Editing an antibody Fv against ribosomal protein bS16

The target is small ribosomal subunit protein bS16 from Chitinophagaceae.

Target sequence: MPVKIRLQRHGSKKRPFYFIVVADARSPRDGKFIQKLGTYNPLTVPASVQLDRQKALDWLHKGAQPTDTVRRILSFKGVLYLKHLLRGVKLGLFDDAAAMEKFQVWHSEHEAQLKKRQEANARDRRPRRPMAPTGPKRSES

Starting Fv, numbered sequentially along each chain: VH: EVQLVESGGGLVQPGGSLRLSCATSGYPFEIPSAHWVRQAPGKGLEWVASIKVKSGITNYNQRFKGRFTISLDKSKRTAYLQMNSLRAEDTAVYYCASKLLFGLEYWGQGTLVTVSS VL: DIQMTQSPSSLSASVGDRVTITCRASQSIKYKRLNFLHWYQQKPGKAPKVLISYANILQSGVPSRFSGSGSGTDFTLTISSLQPEDFATYYCQHSYNTPWTFGQGTKVEIK

Co-folded model of the target and the binder:
């Protein structure tokens, strides 16, 4: 059964808000879904993502196919990196402690980048517009 | 959906033995380790034992002085805790839990062991 | 064995208060950059739930009012604005080596 991880639109015409959902590929985009993994609000600064990393990893392992936008969200939240690290542990390339050290490095850099962006936005007071999700650099893969 | 279900708890007399089971299902990938954690009534959490799923390496809290043995049957996806020479102070709820990357992320609902004459 | 000491053992606070719980390890639980310290929440009659991993990584579904900090031997769990659903017992736990140990717990009561 083909299964997708995709955004489901909610909110109003000019104030979009999204659920991140697992759904059968044949289901209408904004119809029934199998499971909600989180939310995406592009209107906050920076854009707000709430995501259940464990459930997302679970569905990716089962072969669920994320859309391009969801893939960027998964990268931003570190899910794709965790998937990569779990594969390395399974293959014996490093143990779980080493995997978590690698993840901690990514997390520290990610938090620092978010803080810089929040501080720059507060100081600059630019005209508001929705911000797309941004992920960390893809240097680890 | 990941599920852990403990069973085998109950009332046992001091000096007796009991074997707890933790049936697991719904894991999409192999977990690194399985764990037993206990909690006496009104008390805090106490780690009991672990087993690494791939290697079979076990680790124990030495407070139990070899009275407890953790094991794993991969074909049944079931972890066990064999408890021997039980004492009144072993009265507790026994949880099984699974470790992924972020600590003990999946927990069962617990099974009560009461050691009383 | 590494002992984990929490403070306070219990506290009462009002909705909206900032709550701070500390945890001290009897020796360092840091290896390279990683602190092997985790925080759990347990509500009466329920299994524990991991809130924060490796000192400062907030887990899925945990409200942003929860945060963790510290390194080496001294760690802090902070709830920035206490809510009624935060009534629970909180445990720190290390996974640095075996045996793994928990702190004795901190019971948080809402006035």
């Amino acid at each position: 059964m083909p299964v997708k991880i995709r955004l489901q639109r909610h909110g109003s015409k000019k104030r979009p808000f999204y659920f991140i959902v697992v759904a059968d590929a044949r289901s209408p985009r904004d119809g029934k879904f199998i499971q909600k993994l989180g939310t995406y609000n592009p209107l906050t600064v920076p854009a707000s993502v709430q995501l259940d990393r464990q459930k997302a990893l679970d569905w990716l392992h089962k072969g669920a196919q994320p859309t391009d936008t969801v893939r960027r969200i998964l990268s931003f939240k570190g899910v794709l990196y965790l998937k990569h690290l779990l594969r390395g542990v399974k293959l014996g390339l490093f143990d779980d402690a080493a995997a978590m050290e690698k993840f901690q490095v990514w997390h520290s850099e990610h938090e620092a980048q978010l803080k810089k962006r929040q501080e720059a936005n507060a100081r600059d007071r630019r005209p508001r517009r929705p911000m797309a999700p941004t992920g960390p650099k893809r240097s680890e893969s | 959906e990941v599920q852990l279900v403990e069973s085998g708890g109950g009332l046992v007399q001091p000096g007796g033995s009991l074997r707890l089971s933790c049936a697991t299902s719904g894991y999409p990938f192999e977990i690194p380790s399985a764990h037993w954690v206990r909690q006496a009534p009104g008390k805090g959490l106490e780690w009991v034992a672990s087993i690494k799923v791939k290697s079979g390496i076990t680790n124990y809290n030495q407070r139990f002085k070899g009275r407890f043995t953790i094991s794993l049957d991969k074909s049944k996806r079931t972890a066990y805790l064999q408890m021997n020479s039980l004492r009144a102070e072993d009265t507790a709820v026994y949880y099984c839990a699974s470790k992924l990357l972020f600590g003990l992320e999946y927990w069962g609902q617990g099974t009560l062991v009461t050691v009383s004459s | 064995d590494i002992q984990m000491t929490q403070s306070p053992s219990s506290l009462s606070a009002s909705v909206g208060d900032r709550v701070t719980i500390t945890c001290r390890a009897s020796q360092s639980i840091k290896y390279k950059r990683l602190n092997f310290l985790h925080w759990y929440q347990q509500k009466p009659g329920k299994a524990p739930k991991v809130l924060i991993s490796y000192a400062n990584i907030l887990q899925s579904g945990v409200p942003s009012r929860f945060s963790g900090s510290g390194s080496g031997t001294d760690f802090t769990l902070t709830i920035s604005s206490l809510q009624p659903e935060d009534f629970a017992t909180y445990y720190c736990q290390h996974s640095y080596n075996t045996p793994w140990t928990f702190g004795q717990g901190t019971k948080v009561e809402i006035k």

All structures and binding outcomes here are computed predictions, with no affinity measurements behind them.

1. The first candidate changed L to R at position 58 of VL, in CDR-L2, where the leucine only grazed target R53. The edit was predicted to be neutral, so the starting design remained the running best. The arginine lay near target R53, H107 and E111 without engaging any of them firmly, and a hydrogen bond to target Q54 passed from VH E105 to VH Y106. Any attraction to E111 may have been offset by repulsion from R53.

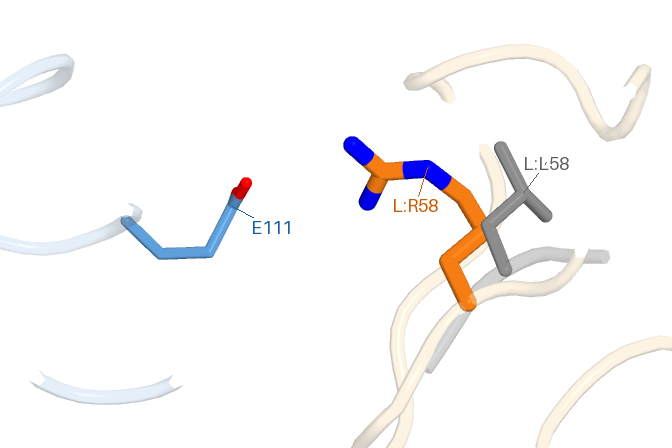
VL L58R beside target E111, with the old side chain in gray, the new one in orange and the target in blue. Dashes in these pictures mark polar contacts in a single prediction; some don't hold up in repeat predictions, and the text doesn't count them.

2. This candidate combined P to M at position 28 of VH (CDR-H1) with L to D at position 58 of VL. The proline rested against target D58 and H61 and made a backbone hydrogen bond to H61, while the leucine skimmed target R53. Together they were predicted to stabilize the complex, giving a new running best. VH M28 kept the proline's contacts and also reached target L57. VL D58 formed a salt bridge and a backbone hydrogen bond with target R53, plus a hydrogen bond to H107. A carboxylate plausibly suits that basic neighborhood, though this comparison could not divide the credit.

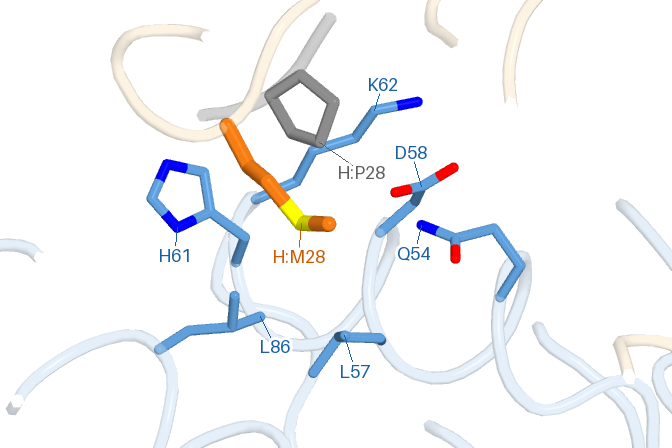
VH P28M with target Q54, L57, D58, H61, K62 and L86.

3. Next came I to P at position 57 of VL, a CDR-L2 residue lying against target F103, Q104 and H107. The result was a predicted gain, and the proline was carried forward. It made no lasting contact itself, but the Fv settled differently on the target. VH K54 reached target L91, VH K99 pressed against D96 and VH L101 met L82, while VH M28 let go of target D58 and H61. The benefit probably came from this repositioning, perhaps because proline constrained the loop backbone.

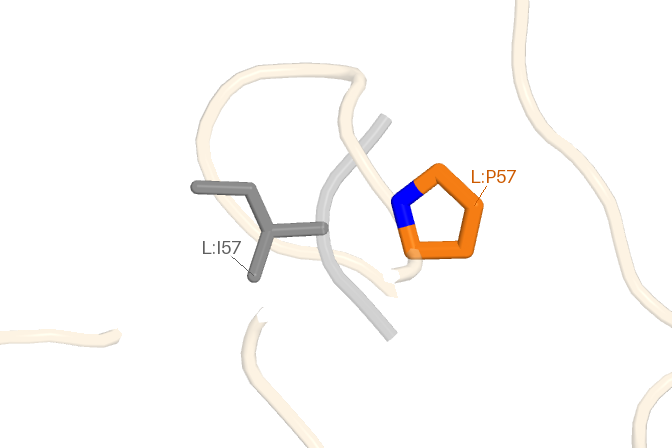
VL I57P, with the old binder overlaid on the new pose and no target residue near enough to draw.

4. Here the edits were F to I at position 102 of VH and S to L at position 60 of VL. The phenylalanine, in CDR-H3, sat against target Q54, L57, L82 and M100, and the serine lightly brushed target D52 and Q54. The pair was predicted to be strongly deleterious and was dropped. No reliable binding arrangement emerged, so there were no new contacts to inspect. A shorter, branched isoleucine may have failed to fill the ring's largely hydrophobic site, but leucine could also have crowded the polar surface beside VL position 60.

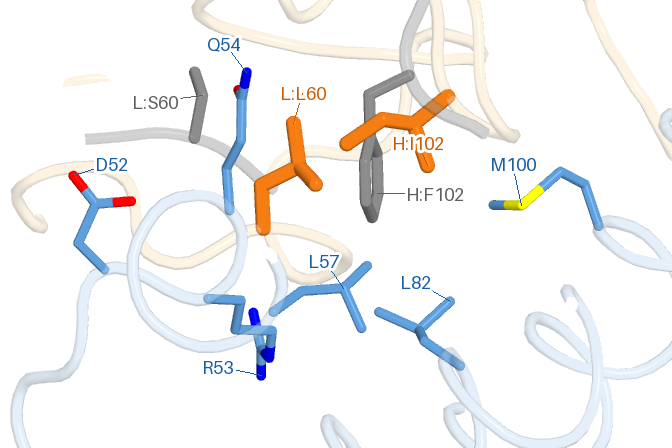
VH F102I and VL S60L with target D52, R53, Q54, L57, L82 and M100.

5. This candidate changed E to G at position 105 and Y to L at position 106 of VH, along with F to Y at position 36 of VL. VH E105 had slight contact with target Q54, VH Y106 leaned on and hydrogen-bonded to target D58, and VL F36 touched target A97. A large predicted loss followed, and none was kept. Neither new VH residue held the target, and VL Y36 only grazed A97. The Fv also moved, costing VH L100 its contact with target L86 and bringing VL D58 near the like charge of target E111. Altering the base of CDR-H3 may have displaced the loop, but no edit could be singled out.

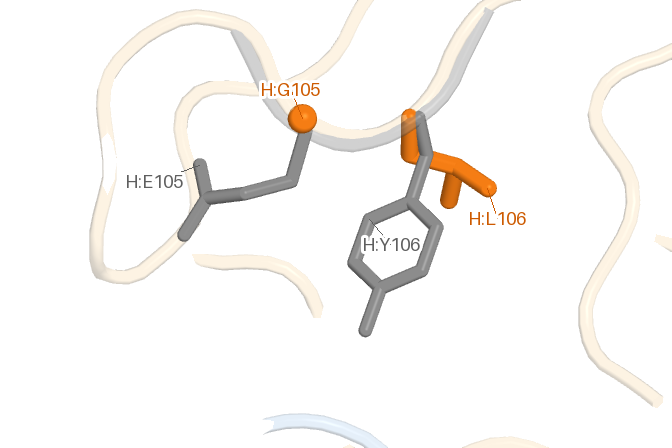
VH E105G and Y106L, with the old binder overlaid on the new pose and no target residue in range.

6. The edit was K to Y at position 30 of VL, a CDR-L1 lysine with no persistent target contact. It was predicted to leave binding about the same and was not adopted. The tyrosine did not engage the target either, which likely explains the indifference. Nearby VL R33 lost its backbone hydrogen bond to target E101 at no evident cost.

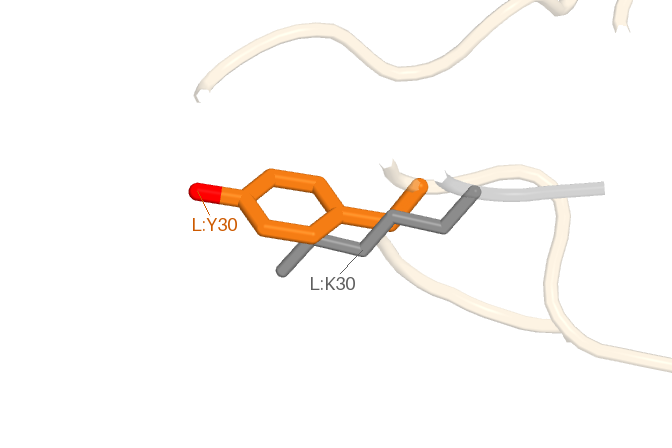
VL K30Y, with no target residue close enough to show.

7. Two CDR-H3 neighbors changed together: L to I at position 100 and L to Y at position 101 of VH. VH L100 contacted target L86, and VH L101 nestled among target L57, L82, L86, D96 and M100. The candidate was predicted to diminish binding sharply, leaving the running best in place. It could not be placed on the target with confidence. Tyrosine may have been too bulky and polar for a site that fitted leucine, and isoleucine's branch near the backbone may have strained the loop. Either could have been responsible.

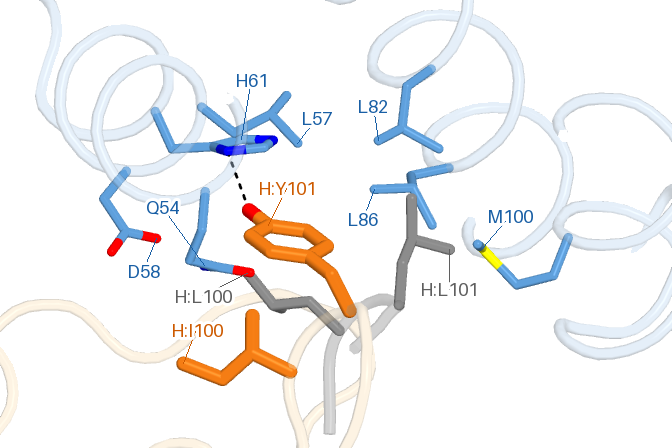
VH L100I and L101Y with target Q54, L57, D58, H61, L82, L86 and M100.

8. The next candidate carried Y to F at position 27 and L to I at position 100 of VH, plus R to F at position 33 of VL. VH Y27 had no consistent contact, and VH L100 touched target L86. VL R33, in CDR-L1, lay along target E101 and V105, with a backbone hydrogen bond to E101. The set was predicted to destabilize the complex severely and was discarded. Again, no dependable structure resulted. Sharing VH L100I with the previous candidate made that edit a suspect, but it was never tested alone, and removing a positive charge beside target E101 could also have mattered.

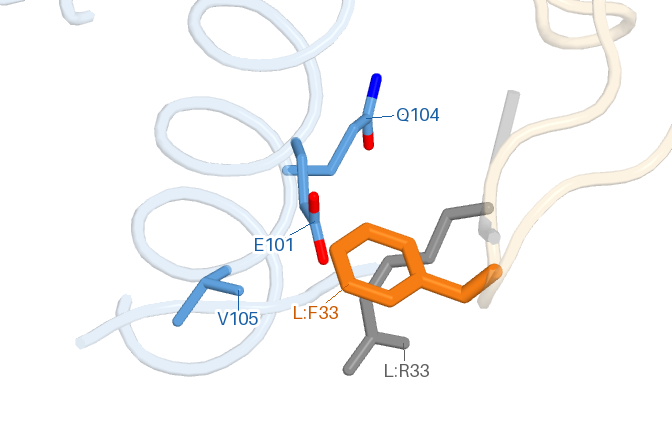
VL R33F with target E101, Q104 and V105.

9. On its own came R to I at position 33 of VL, replacing the arginine that met target E101 and V105. This was predicted to be deleterious, so the arginine stayed. Isoleucine touched target E101 and Q104 but lacked the backbone hydrogen bond and the V105 contact. Farther away, VH K54, K99 and F102 lost contacts with target L91, D96 and Q54, respectively. Since the hydrogen bond had vanished harmlessly in candidate 6, arginine's reach and charge near the glutamate seemed the likelier explanation.

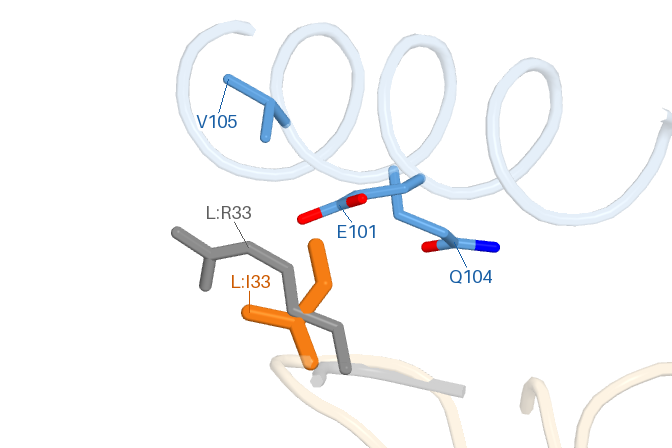
VL R33I with target E101, Q104 and V105.

10. This candidate changed D to L at position 58 of VL, restoring the starting residue. In the running best, the aspartate had only a glancing contact with target R53. The predicted loss was large, and the edit was rejected. Leucine settled against target F103 and H107, but VH L101 lost target L82 and D96, and VH F102 lost Q54. The aspartate evidently mattered more than its direct contact suggested, perhaps because its attraction to R53 helped orient the Fv.

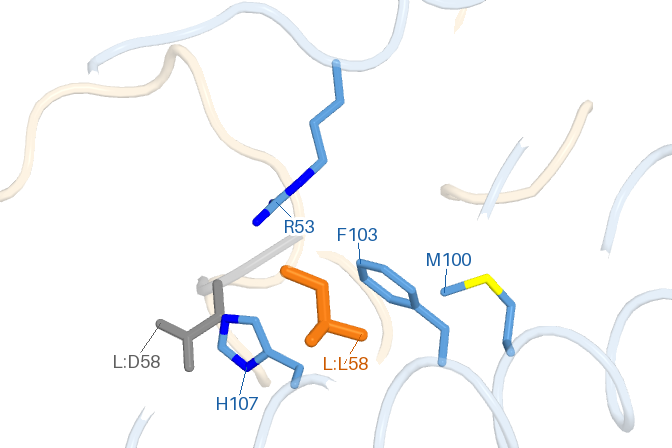
VL D58L with target R53, M100, F103 and H107, the old binder overlaid on the new pose.

11. Another edit at that site was D to Y at position 58 of VL, again replacing the aspartate that skirted target R53. It was predicted to diminish binding, though less severely than leucine, and was set aside. Tyrosine made a backbone hydrogen bond to R53 and spread over target M100, F103, Q104 and H107. Meanwhile, VH K99, L101 and F102 gave up contacts with target D96, L82 and Q54, respectively. Broader local contact apparently could not repay the missing charge and the disturbance to CDR-H3.

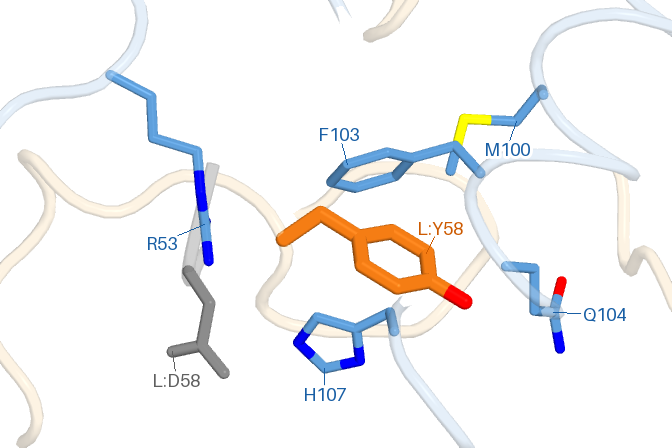
VL D58Y with target R53, M100, F103, Q104 and H107.

12. Over in CDR-H1, the edit was P to R at position 32 of VH, where the proline abutted target K90. It was predicted to boost binding and became part of the running best. The arginine found no regular partner, but VH Y27 now met target D58, and VH M28 lay against target L86 and K90. The VH K54, K99 and L101 contacts gained in candidate 3 were lost. Removing the proline may have let the loop reseat itself, so the gain need not reflect a preference for arginine.

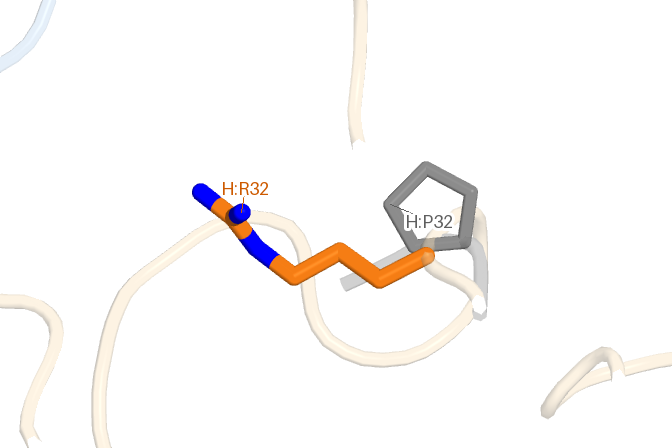
VH P32R, with the old binder overlaid on the new pose and no target residue close by.

13. This candidate paired N to Y at position 56 with P to L at position 57, both in VL. The asparagine just brushed target H107, and the proline stood clear of the target. The combination was predicted to be beneficial, and both edits were retained. VL L57 covered target F103 and H107, while VL Y56 only grazed Q104. VL R33 added a backbone hydrogen bond to target Q104, and VL S60 hydrogen-bonded to D52. An aliphatic side chain against those rings is a plausible contributor, although the edits were not separated. Given proline's earlier gain, the preference at VL position 57 probably depended on the rest of the design.

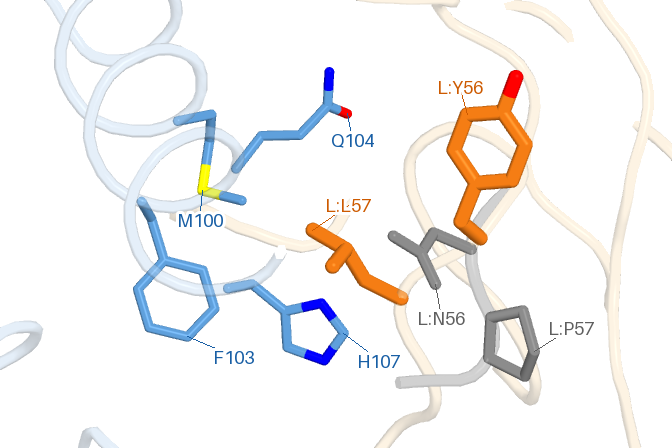
VL N56Y and P57L with target M100, F103, Q104 and H107, the old binder overlaid on the new pose.

14. K to Y at position 30 of VL came up again, with the lysine still making no sustained contact. Once more the prediction was neutral, and the running best stood. The tyrosine stayed off the target, while VL K32 lost touch with target E101 and VL L57 with F103. This position appeared to contribute little in either background.

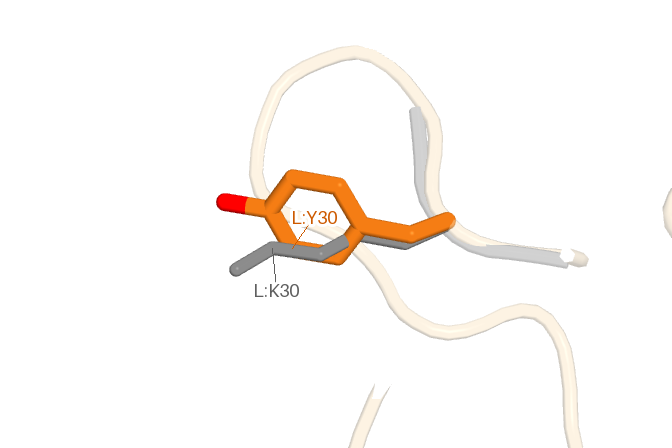
VL K30Y, with no target residue within drawing distance.

15. Here the edits were L to F at position 101 of VH and L to N at position 57 of VL. The VH leucine contacted target L86, D96 and M100, and the VL leucine contacted F103 and H107. They were predicted to destabilize the complex markedly, and neither was kept. VH F101 touched target L82, L86, A99, M100 and F103 but no longer D96. VL N57 left both rings for target M100, and VH M28 lost target H61. As with tyrosine earlier, an aromatic at VH position 101 may have fitted poorly, though the polar asparagine could equally have been at fault.

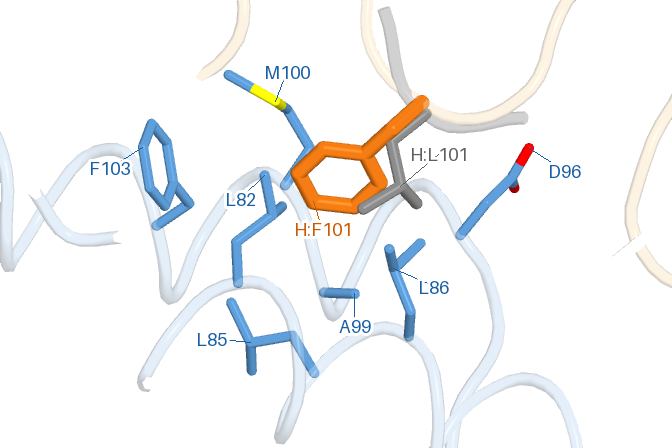
VH L101F with target L82, L85, L86, D96, A99, M100 and F103.

16. This candidate changed Y to G at position 106 of VH, and L to I at position 57 and S to G at position 60 of VL. VH Y106 touched and hydrogen-bonded to target Q54, and VL L57 lay on target F103 and H107. VL S60 hydrogen-bonded to target D52 and the backbone of R53 and Q54. The trio was predicted to boost binding and replaced the running best. VH G106 made no stable contact, VL I57 added target Q104, and VL G60 skimmed target L51, D52 and R53. Next door, framework residue VL G61 formed a backbone-to-backbone hydrogen bond with target L51. VL D58 hydrogen-bonded to target H107, despite approaching E111. Glycine at VL position 60 may have let the backbone draw closer to the target strand, but the credit belongs to the set.

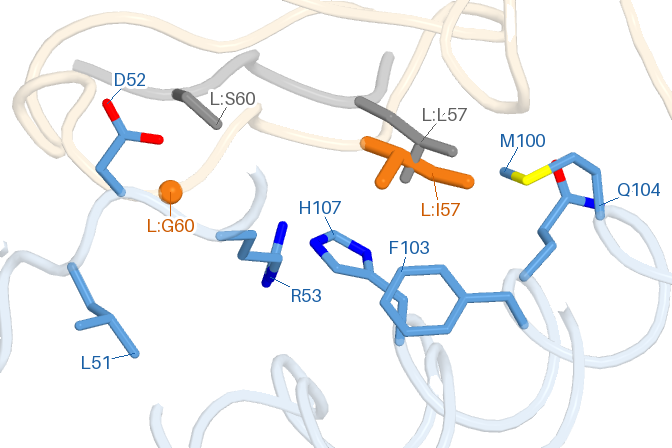
VL L57I and S60G with target L51, D52, R53, M100, F103, Q104 and H107.

Candidate 16 was the best overall, with a large predicted gain over the start and a confidently modelled interface. It carried VH P28M, P32R and Y106G, and VL N56Y, L58D and S60G, with VL position 57 back at isoleucine.

Final Fv: VH: EVQLVESGGGLVQPGGSLRLSCATSGYMFEIRSAHWVRQAPGKGLEWVASIKVKSGITNYNQRFKGRFTISLDKSKRTAYLQMNSLRAEDTAVYYCASKLLFGLEGWGQGTLVTVSS VL: DIQMTQSPSSLSASVGDRVTITCRASQSIKYKRLNFLHWYQQKPGKAPKVLISYAYIDQGGVPSRFSGSGSGTDFTLTISSLQPEDFATYYCQHSYNTPWTFGQGTKVEIK

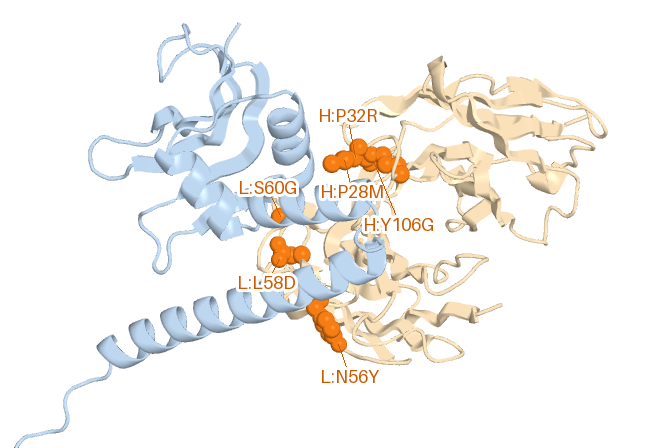
The final complex, with the target in pale blue, the Fv in pale orange and side chains that differ from the start as orange spheres.

For this target, the predictions favor hydrophobic CDR-H3 side chains on the helical patch of L82, L86, M100 and F103. VH L100, L101 and F102 filled that role, with VH K99 forming a salt bridge to target D96 alongside. Every candidate that altered the three hydrophobic residues had a large predicted loss, although each carried more than one edit. VL L34 and Y54 extended the coverage of target M100.

Around that core, the clearest predicted preferences were for aspartate at VL position 58, near target R53 and H107, and arginine at VL position 33, near target E101. The final model also had an aliphatic side chain at VL position 57 against target F103 and H107, and glycine at VL position 60 beside the target's Q50 and L51 strand. In CDR-H1, VH Y27 covered target L57, D58 and H61, VH M28 and I31 lay across the surface around L86, V89 and K90, and VH E30 paired with K90's charge.

The predictions argue against proline at VH position 32, against the hydrophobic replacements tried for VL R33 and D58, and more tentatively against aromatics at VH position 101. They also caution against judging an edit by how much its own side chain touches, since added local contact often came with losses elsewhere in the interface.